The target is an Inovirus Gp2 family protein from Gammaproteobacteria.

Target sequence: MESKYSLTNEEIDDLVEIASKKYRSPIDRDILNPLLNMVYGTVEQHKRILVIRTDLRFAQSHVPGEPDLPLCFQRDDAQAITRSFESLKSQLRADHNRSRRPGNPTLPSYGWCRERDTSVHPHYHLMLLFNRDIYGYLGNYQELDAANMAIRIQKAWCSAIGLAHEDYATLAEFPPNAVYRFSRFDALDRNPVYWSFLIRLAYLAKTRTKDVHSGYRNFGTSQCPRLGGLAS

Starting minibinder: MTLSEKFLEIVREGLDYLEETGKFDRPYPSDEEKKEMAARTGLYNKDNPSDEDKQLFEGFKLVLNDGDNEARRR

Predicted complex (target, then binder):
């Protein structure tokens, strides 16, 4: 059960205290703990980690104040986030096959949450964790034709919601300081770069504006084979 | 005091500064404000910084520079 990368109860208390102050919101440990377990499993699997923080949004679907005048027809159901992960995985499997690297494709670990302000559509906060020895960069997403991770993420989201990437790529956006790089030894030693990442991860577990009215789950993580996930 | 404990204290001090000065409700701090915060936390401008000093400062900047704050949600 307990990994050598697992935070102690005191360390989790410190993380919650700091994150709750930084984000001016209580932190839900029932969300935070699965996110942490995903991270522990990731550092067990890979020596070096690339993290990409992403926001996912839906398009404005109607003219303001005119619910009968659609602007686009998108797939905005609760399963959009799952479809986006399947699209991203499909792209990475194809990339693996083209590379002819031996073994299985390198797929990311992830955590997500769904939040809603006063708008018609919710938005997602996403954290993607990659094996940095295979995928080391976010990339230049101003070049829509480029084969880089930012474009893959944007294509995955647009595909999931049924909109053309060429017109809607920015619905998947990368906030300031979206990228973290650390090793499993940074995690083991609790180095400042790892704590900085953990503080950012805790943002996904804040309670303020969490989407609690949809009737659907408002967070999720990839399954961690060694530690088990919430889905197992 | 371990490096981990030093870092968390430095982060707490930086967050206390933001709360006391009202900077939580403002756009992202300027480079000069970041330097002032680093100086107040004891991280700034050592003539020969250790590897630990470098790690503390880089981690502190990562925490301060992220885009997940209340002011930017508007």
């Amino acid at each position: 059960m307990e990994s050598k990368y697992s935070l102690t109860n005191e360390e989790i208390d410190d993380l919650v205290e700091i994150a709750s102050k930084k984000y001016r919101s209580p932190i839900d440990r029932d969300i935070l703990n699965p996110l942490l377990n995903m991270v522990y499993g990731t550092v067990e699997q890979h020596k070096r980690i690339l993290v990409i923080r992403t926001d996912l949004r839906f398009a404005q679907s109607h003219v303001p104040g005119e619910p009968d005048l659609p602007l686009c027809f998108q797939r905005d159901d609760a399963q959009a986030i799952t479809r986006s992960f399947e699209s991203l995985k499909s792209q990475l499997r194809a990339d693996h096959n083209r590379s002819r690297r031996p073994g299985n494709p390198t797929l990311p670990s992830y955590g997500w949450c769904r939040e809603r302000d006063t708008s018609v559509h919710p938005h997602y906060h996403l954290m993607l964790l990659f094996n940095r020895d295979i995928y080391g960069y976010l990339g230049n997403y101003q070049e829509l034709d480029a084969a880089n991770m930012a474009i893959r993420i944007q294509k995955a989201w647009c595909s999931a919601i049924g909109l053309a990437h060429e017109d809607y790529a920015t619905l998947a956006e990368f906030p300031p300081n979206a990228v973290y790089r650390f090793s499993r030894f940074d995690a083991l030693d609790r180095n400042p770069v790892y704590w900085s990442f953990l503080i950012r991860l805790a943002y996904l577990a804040k309670t303020r504006t969490k989407d609690v009215h949809s009737g659907y789950r408002n967070f999720g993580t990839s399954q961690c084979p060694r530690l088990g996930g919430l889905a197992s | 005091m371990t490096l981990s404990e030093k870092f968390l204290e430095i982060v707490r001090e930086g967050l206390d500064y933001l709360e006391e000065t009202g900077k939580f409700d403002r756009p992202y701090p300027s480079d000069e404000e970041k330097k002032e915060m680093a100086a107040r936390t004891g991280l700034y401008n050592k003539d020969n910084p250790s590897d630990e000093d470098k790690q503390l400062f880089e981690g502190f900047k990562l925490v301060l520079n992220d885009g997940d704050n209340e002011a930017r949600r508007r």

All structures and outcomes here are computed predictions, and none has been checked by experiment.

## Trial 1: E19D

Would E19D leave binding unaffected? Yes, essentially, in the prediction. Glu19, in the binder's first helix, forms a salt bridge with target Lys21. The shorter aspartate hardly reaches that lysine, so the bridge seems dispensable. The starting design remains the running best.

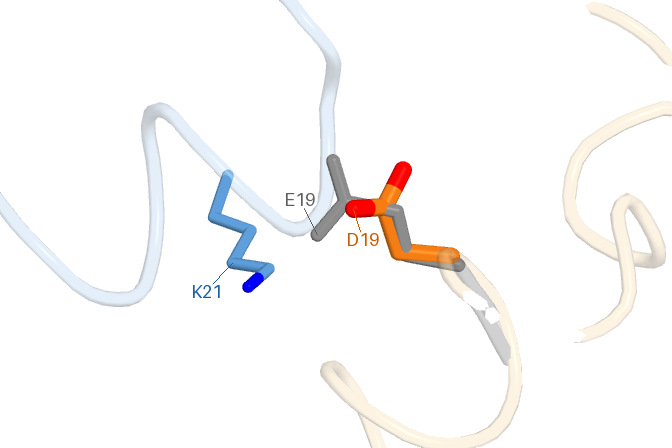
E19D beside target Lys21, with the old side chain in gray, the new one in orange and target residues in blue. Only one of the repeated predictions is pictured each time, with dashes for its possible hydrogen bonds; the text counts only contacts that most of the models share.

## Trial 2: L8A

Does L8A make the binder less sticky? No, it is predicted to be about equally sticky. Leu8, in the first helix, rests against target Asp14, Ile18 and Trp195, while alanine only grazes Ile18. Surprisingly, that loss costs little, though the change is not kept.

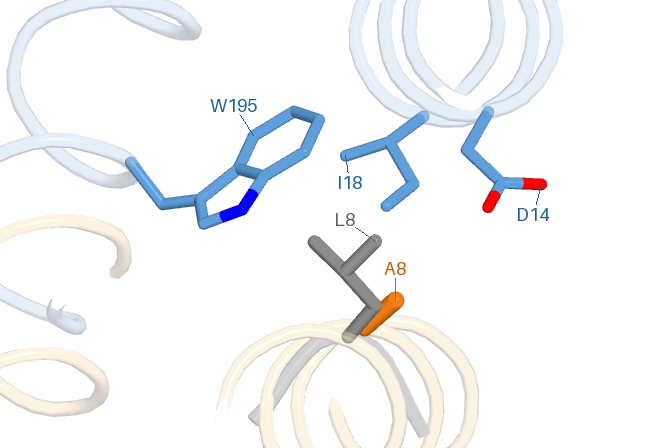
L8A with target Asp14, Ile18 and Trp195.

## Trial 3: E70D

With E70D, would the complex be more or less stable? About equally stable, the model says. Glu70, in the binder's tail, only brushes target Arg208, whereas aspartate settles against it in a salt bridge. An exposed charge pair may gain little over contact with water, and Glu70 stays.

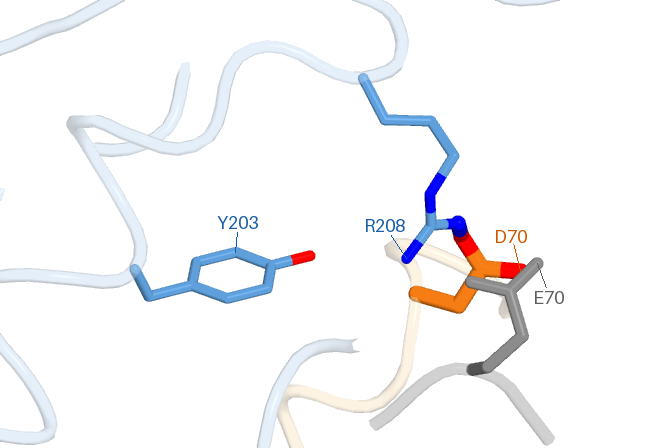
E70D with target Tyr203 and Arg208.

## Trial 4: L56E

Does L56E hurt binding? Yes, predicted binding suffers, and the change is dropped. Leucine and glutamate alike make only glancing contact with target Pro192, so the contacts don't explain it. Possibly a charge here disturbs how the binder's third helix sits in its own fold.

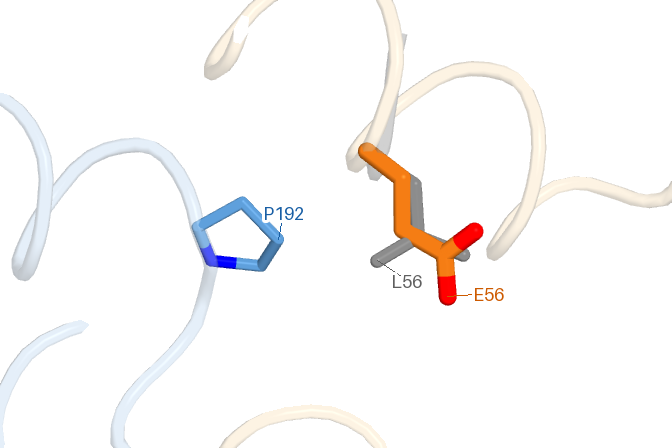
L56E near target Pro192.

## Trial 5: L8M and G67L

Is binding unaffected by L8M together with G67L? Yes, predicted binding hardly moves, and neither is kept. Methionine preserves Leu8's contacts. In the loop after the third helix, Leu67 leans on target Lys22, giving up glycine's backbone hydrogen bond to target Pro176. Binder Asn69 now bonds to that backbone, but binder Asp68 loses its salt bridges to target Arg53 and Arg200. Gains and losses may cancel.

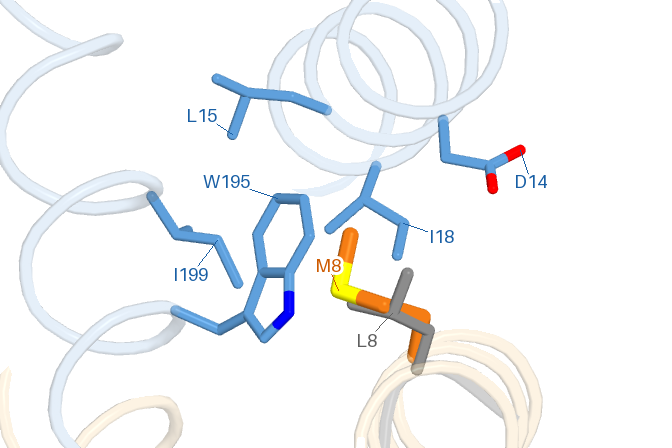
L8M with target Asp14, Leu15, Ile18, Trp195 and Ile199.

## Trial 6: L8H and D25S

With L8H and D25S, does the binder lose its grip? No, the modelled grip is much the same. Histidine covers the same patch as Leu8 and adds a hydrogen bond to target Asp14. Serine, in the loop after the first helix, lacks the charge for Asp25's salt bridge with target Arg24. The running best is unchanged.

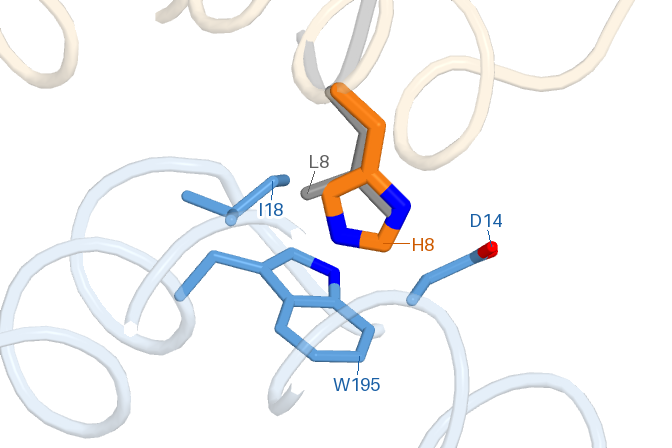
L8H with target Asp14, Ile18 and Trp195.

## Trial 7: L15F

Would L15F strengthen or weaken the complex? Neither, by prediction. Leu15, in the first helix, lies along target Lys21 and Lys22, whose long stems offer a greasy surface. The larger phenylalanine also reaches target Ile18, but without evident benefit, so leucine stays.

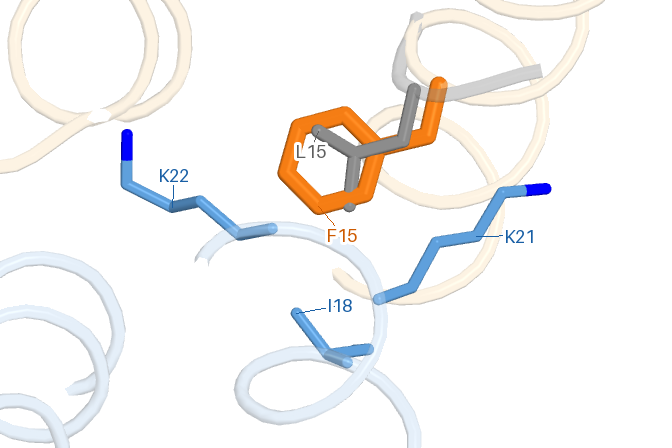
L15F with target Ile18, Lys21 and Lys22.

## Trial 8: R12K and E70D

Do R12K and E70D harm binding? No, the pair is computed to be essentially neutral and is set aside. In the first helix, lysine preserves Arg12's salt bridges to target Asp14 and Glu17, as expected of another long, positive side chain. Asp70 engages far more than glutamate did, pairing with target Lys206 and Arg208 and hydrogen bonding to Tyr203, yet again brings no advance.

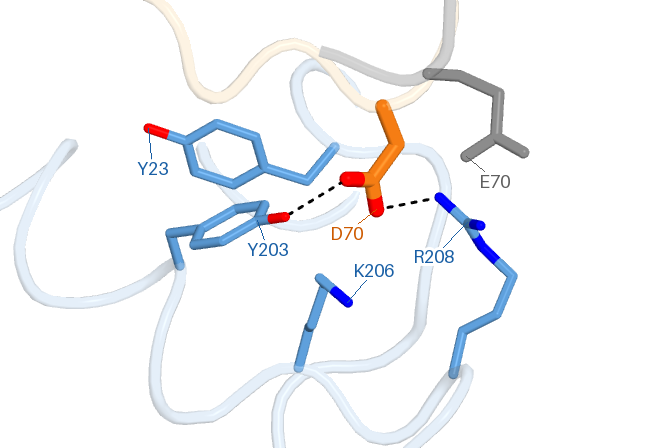
E70D with target Tyr23, Tyr203, Lys206 and Arg208.

## Trial 9: D68E

Would binding stay the same with D68E? Yes, the prediction is about level. Like Asp68, glutamate pairs with target Arg53 and Arg200, and it also reaches target Tyr23, while binder Gly67 loses its backbone bond to target Pro176. This positive site seems to accept either acid. Asp68 stays.

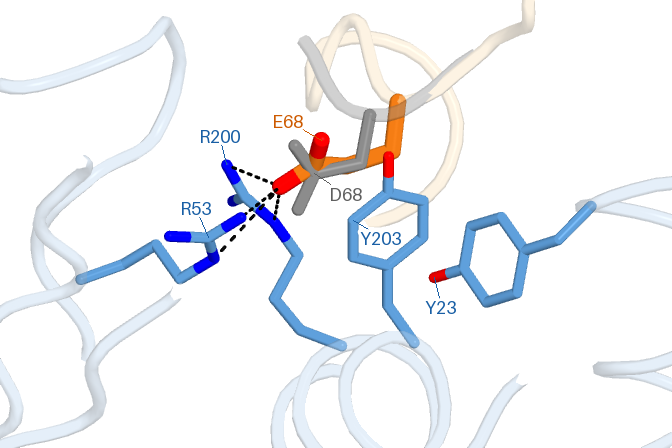
D68E with target Tyr23, Arg53, Arg200 and Tyr203.

## Trial 10: D25S

Is the binder less sticky with D25S alone? No, it is expected to hold about as well. The salt bridge to target Arg24 disappears and nothing replaces it, suggesting that it contributes little. The starting design is still the running best.

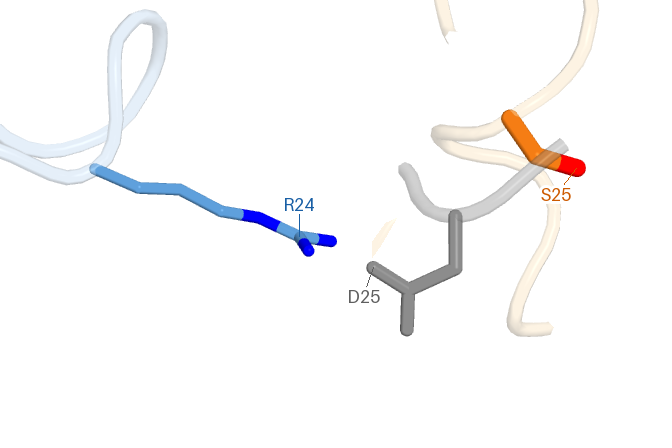
D25S near target Arg24.

## Trial 11: L64I and E70P

If L64I and E70P go in, is the complex more or less stable? More stable, in the prediction, and this becomes the running best. Position 64, in the third helix, makes no lasting target contact with either side chain. Pro70 rests against target Arg24, where glutamate had skimmed Arg208. Elsewhere, binder Val11 meets target Ile18 and binder Val63 meets target Ile199.

Proline may stiffen the tail, and isoleucine may adjust the helix's seating, but neither can be credited separately.

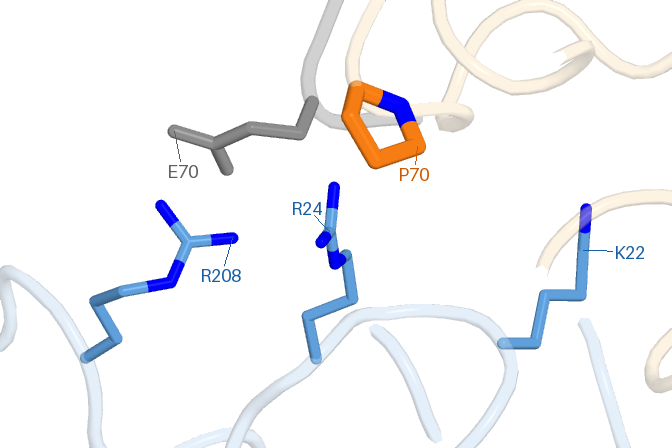
E70P with target Lys22, Arg24 and Arg208.

## Trial 12: L15F and E19P

Do L15F and E19P weaken binding? No, they are modelled as roughly neutral and are not carried forward. Phe15 holds on to target Lys22 but loses leucine's contact with Lys21. Glu19 only grazes that lysine in the running best, so proline, which has no lasting target contact, gives up little.

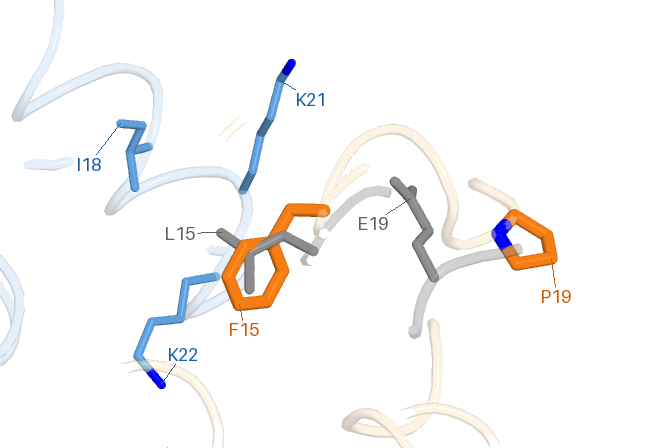
L15F and E19P with target Ile18, Lys21 and Lys22.

## Trial 13: T21V and K23L

Would T21V and K23L leave binding as it is? Yes, predicted binding is essentially unchanged. These positions, where the first helix gives way to a loop, make no sustained target contact before or after, so the greasier side chains probably have nothing on the target to cover. Neither is kept.

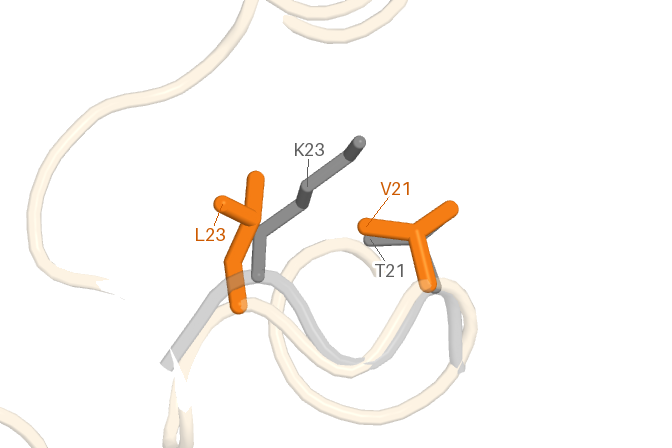
T21V and K23L, with no target residue close enough to draw.

## Trial 14: K34L

Does K34L make the binder less sticky? No, it is predicted to become stickier, and it joins L64I and E70P in the running best. Neither lysine nor leucine at this site in the second helix has a lasting target contact, so the effect is probably indirect, perhaps through a steadier fold.

Binder Asp66 gains a hydrogen bond to target Tyr23, and binder Arg74 no longer sits near the like charge of target Arg57. Both shifts also occur in neutral trials, so they are weak explanations.

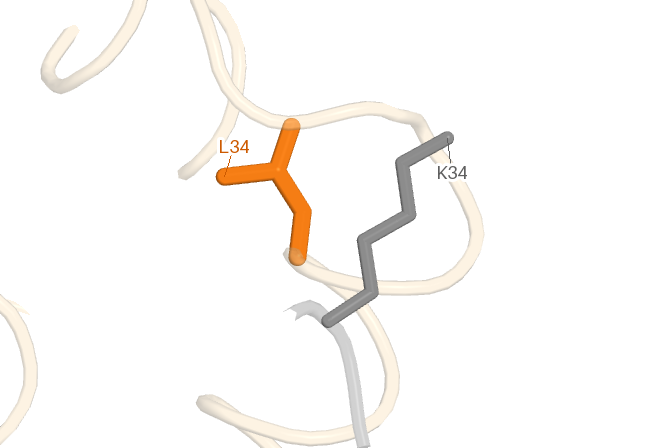
K34L, with the old binder laid onto the new pose and no target residue close enough to draw.

## Trial 15: K61Y

Would K61Y make the complex more or less stable? Less stable, according to the model, so Lys61 stays. Both side chains at this third-helix position only skim target Asn177, leaving the drop unexplained by contacts. The bulky ring may fit the binder less well than a flexible lysine.

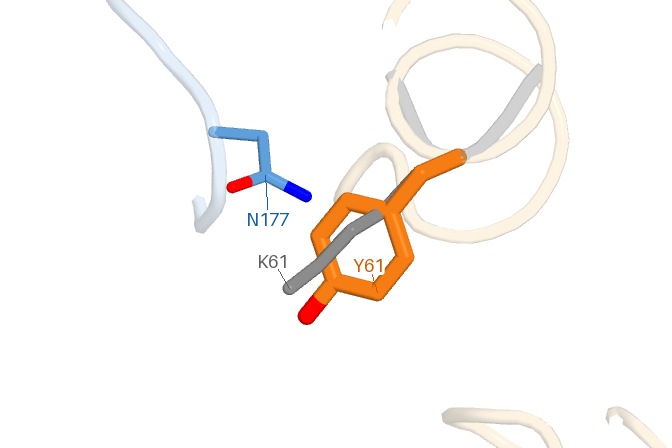
K61Y near target Asn177.

## Trial 16: F7G and R73Y

Do F7G and R73Y damage binding? No, together they are predicted to be about neutral, and neither is adopted. Glycine removes the first-helix ring that lay against target Pro192 and Trp195. In the tail, Tyr73 meets target Pro176, where arginine had leaned on Tyr203, and binder Ser4 gains a hydrogen bond to the backbone of target Arg190. These contacts might offset the loss, so Phe7 cannot be declared expendable.

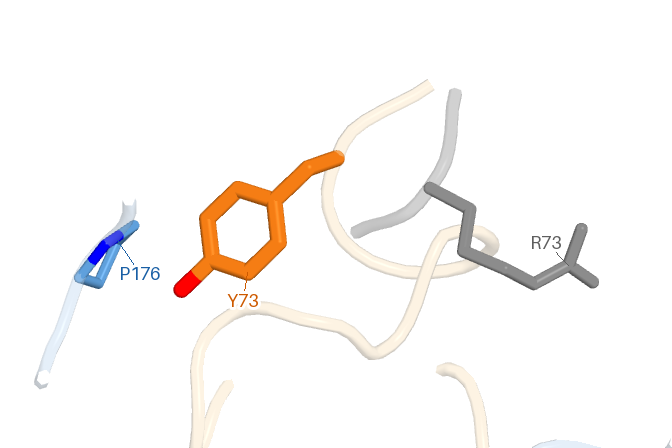
R73Y near target Pro176, with the old binder laid onto the new pose.

## Trial 17: G67D

Is binding indifferent to G67D? Yes, essentially, in the model. Aspartate trades glycine's backbone hydrogen bond to target Pro176 for contact with both Pro175 and Pro176, while binder Tyr28 loses touch with that same Pro176. The exchange appears even, and Gly67 stays.

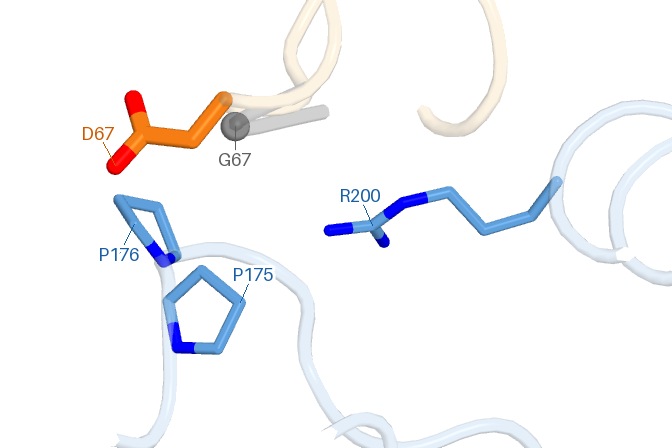
G67D with target Pro175, Pro176 and Arg200.

## The overall best

The best design comes from trial 14 and carries K34L, L64I and E70P. It is predicted to bind far better than the start, with a confidently modelled interface.

Final sequence: MTLSEKFLEIVREGLDYLEETGKFDRPYPSDEELKEMAARTGLYNKDNPSDEDKQLFEGFKLVINDGDNPARRR

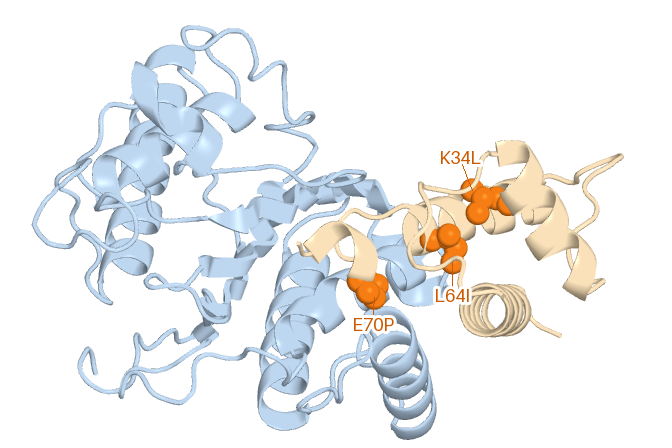
The final complex, with the target in pale blue, the binder in pale orange and side chains that differ from the start as orange spheres.

## What this target wants

The predictions favor a first helix with nonpolar side chains at binder positions 3, 7, 8, 11 and 15, covering target Pro192, Trp195, Ile18 and the stems of Lys21 and Lys22. Position 8 is forgiving, and 15 accepts leucine or phenylalanine. Position 12 suits a positive residue facing target Asp14 and Glu17.

In the third helix, binder Leu62 and Val63 supply nonpolar contact around target Ser196. Acids follow, with binder Asp66 facing target Lys22 and Arg200, and aspartate or glutamate at 68 facing Arg53 and Arg200. Positions 3, 11, 62, 63 and 66 are never varied, so their roles are inferred from contacts alone.

The predicted gains come from leucine at binder position 34 and from isoleucine at 64 together with proline at 70, while salt bridges at 19, 25 and 70 seem to matter little. The predictions argue against glutamate at 56 and tyrosine at 61. Residues with little or no target contact feature in both the gains and the losses, so the binder's own fold likely deserves as much care as its interface.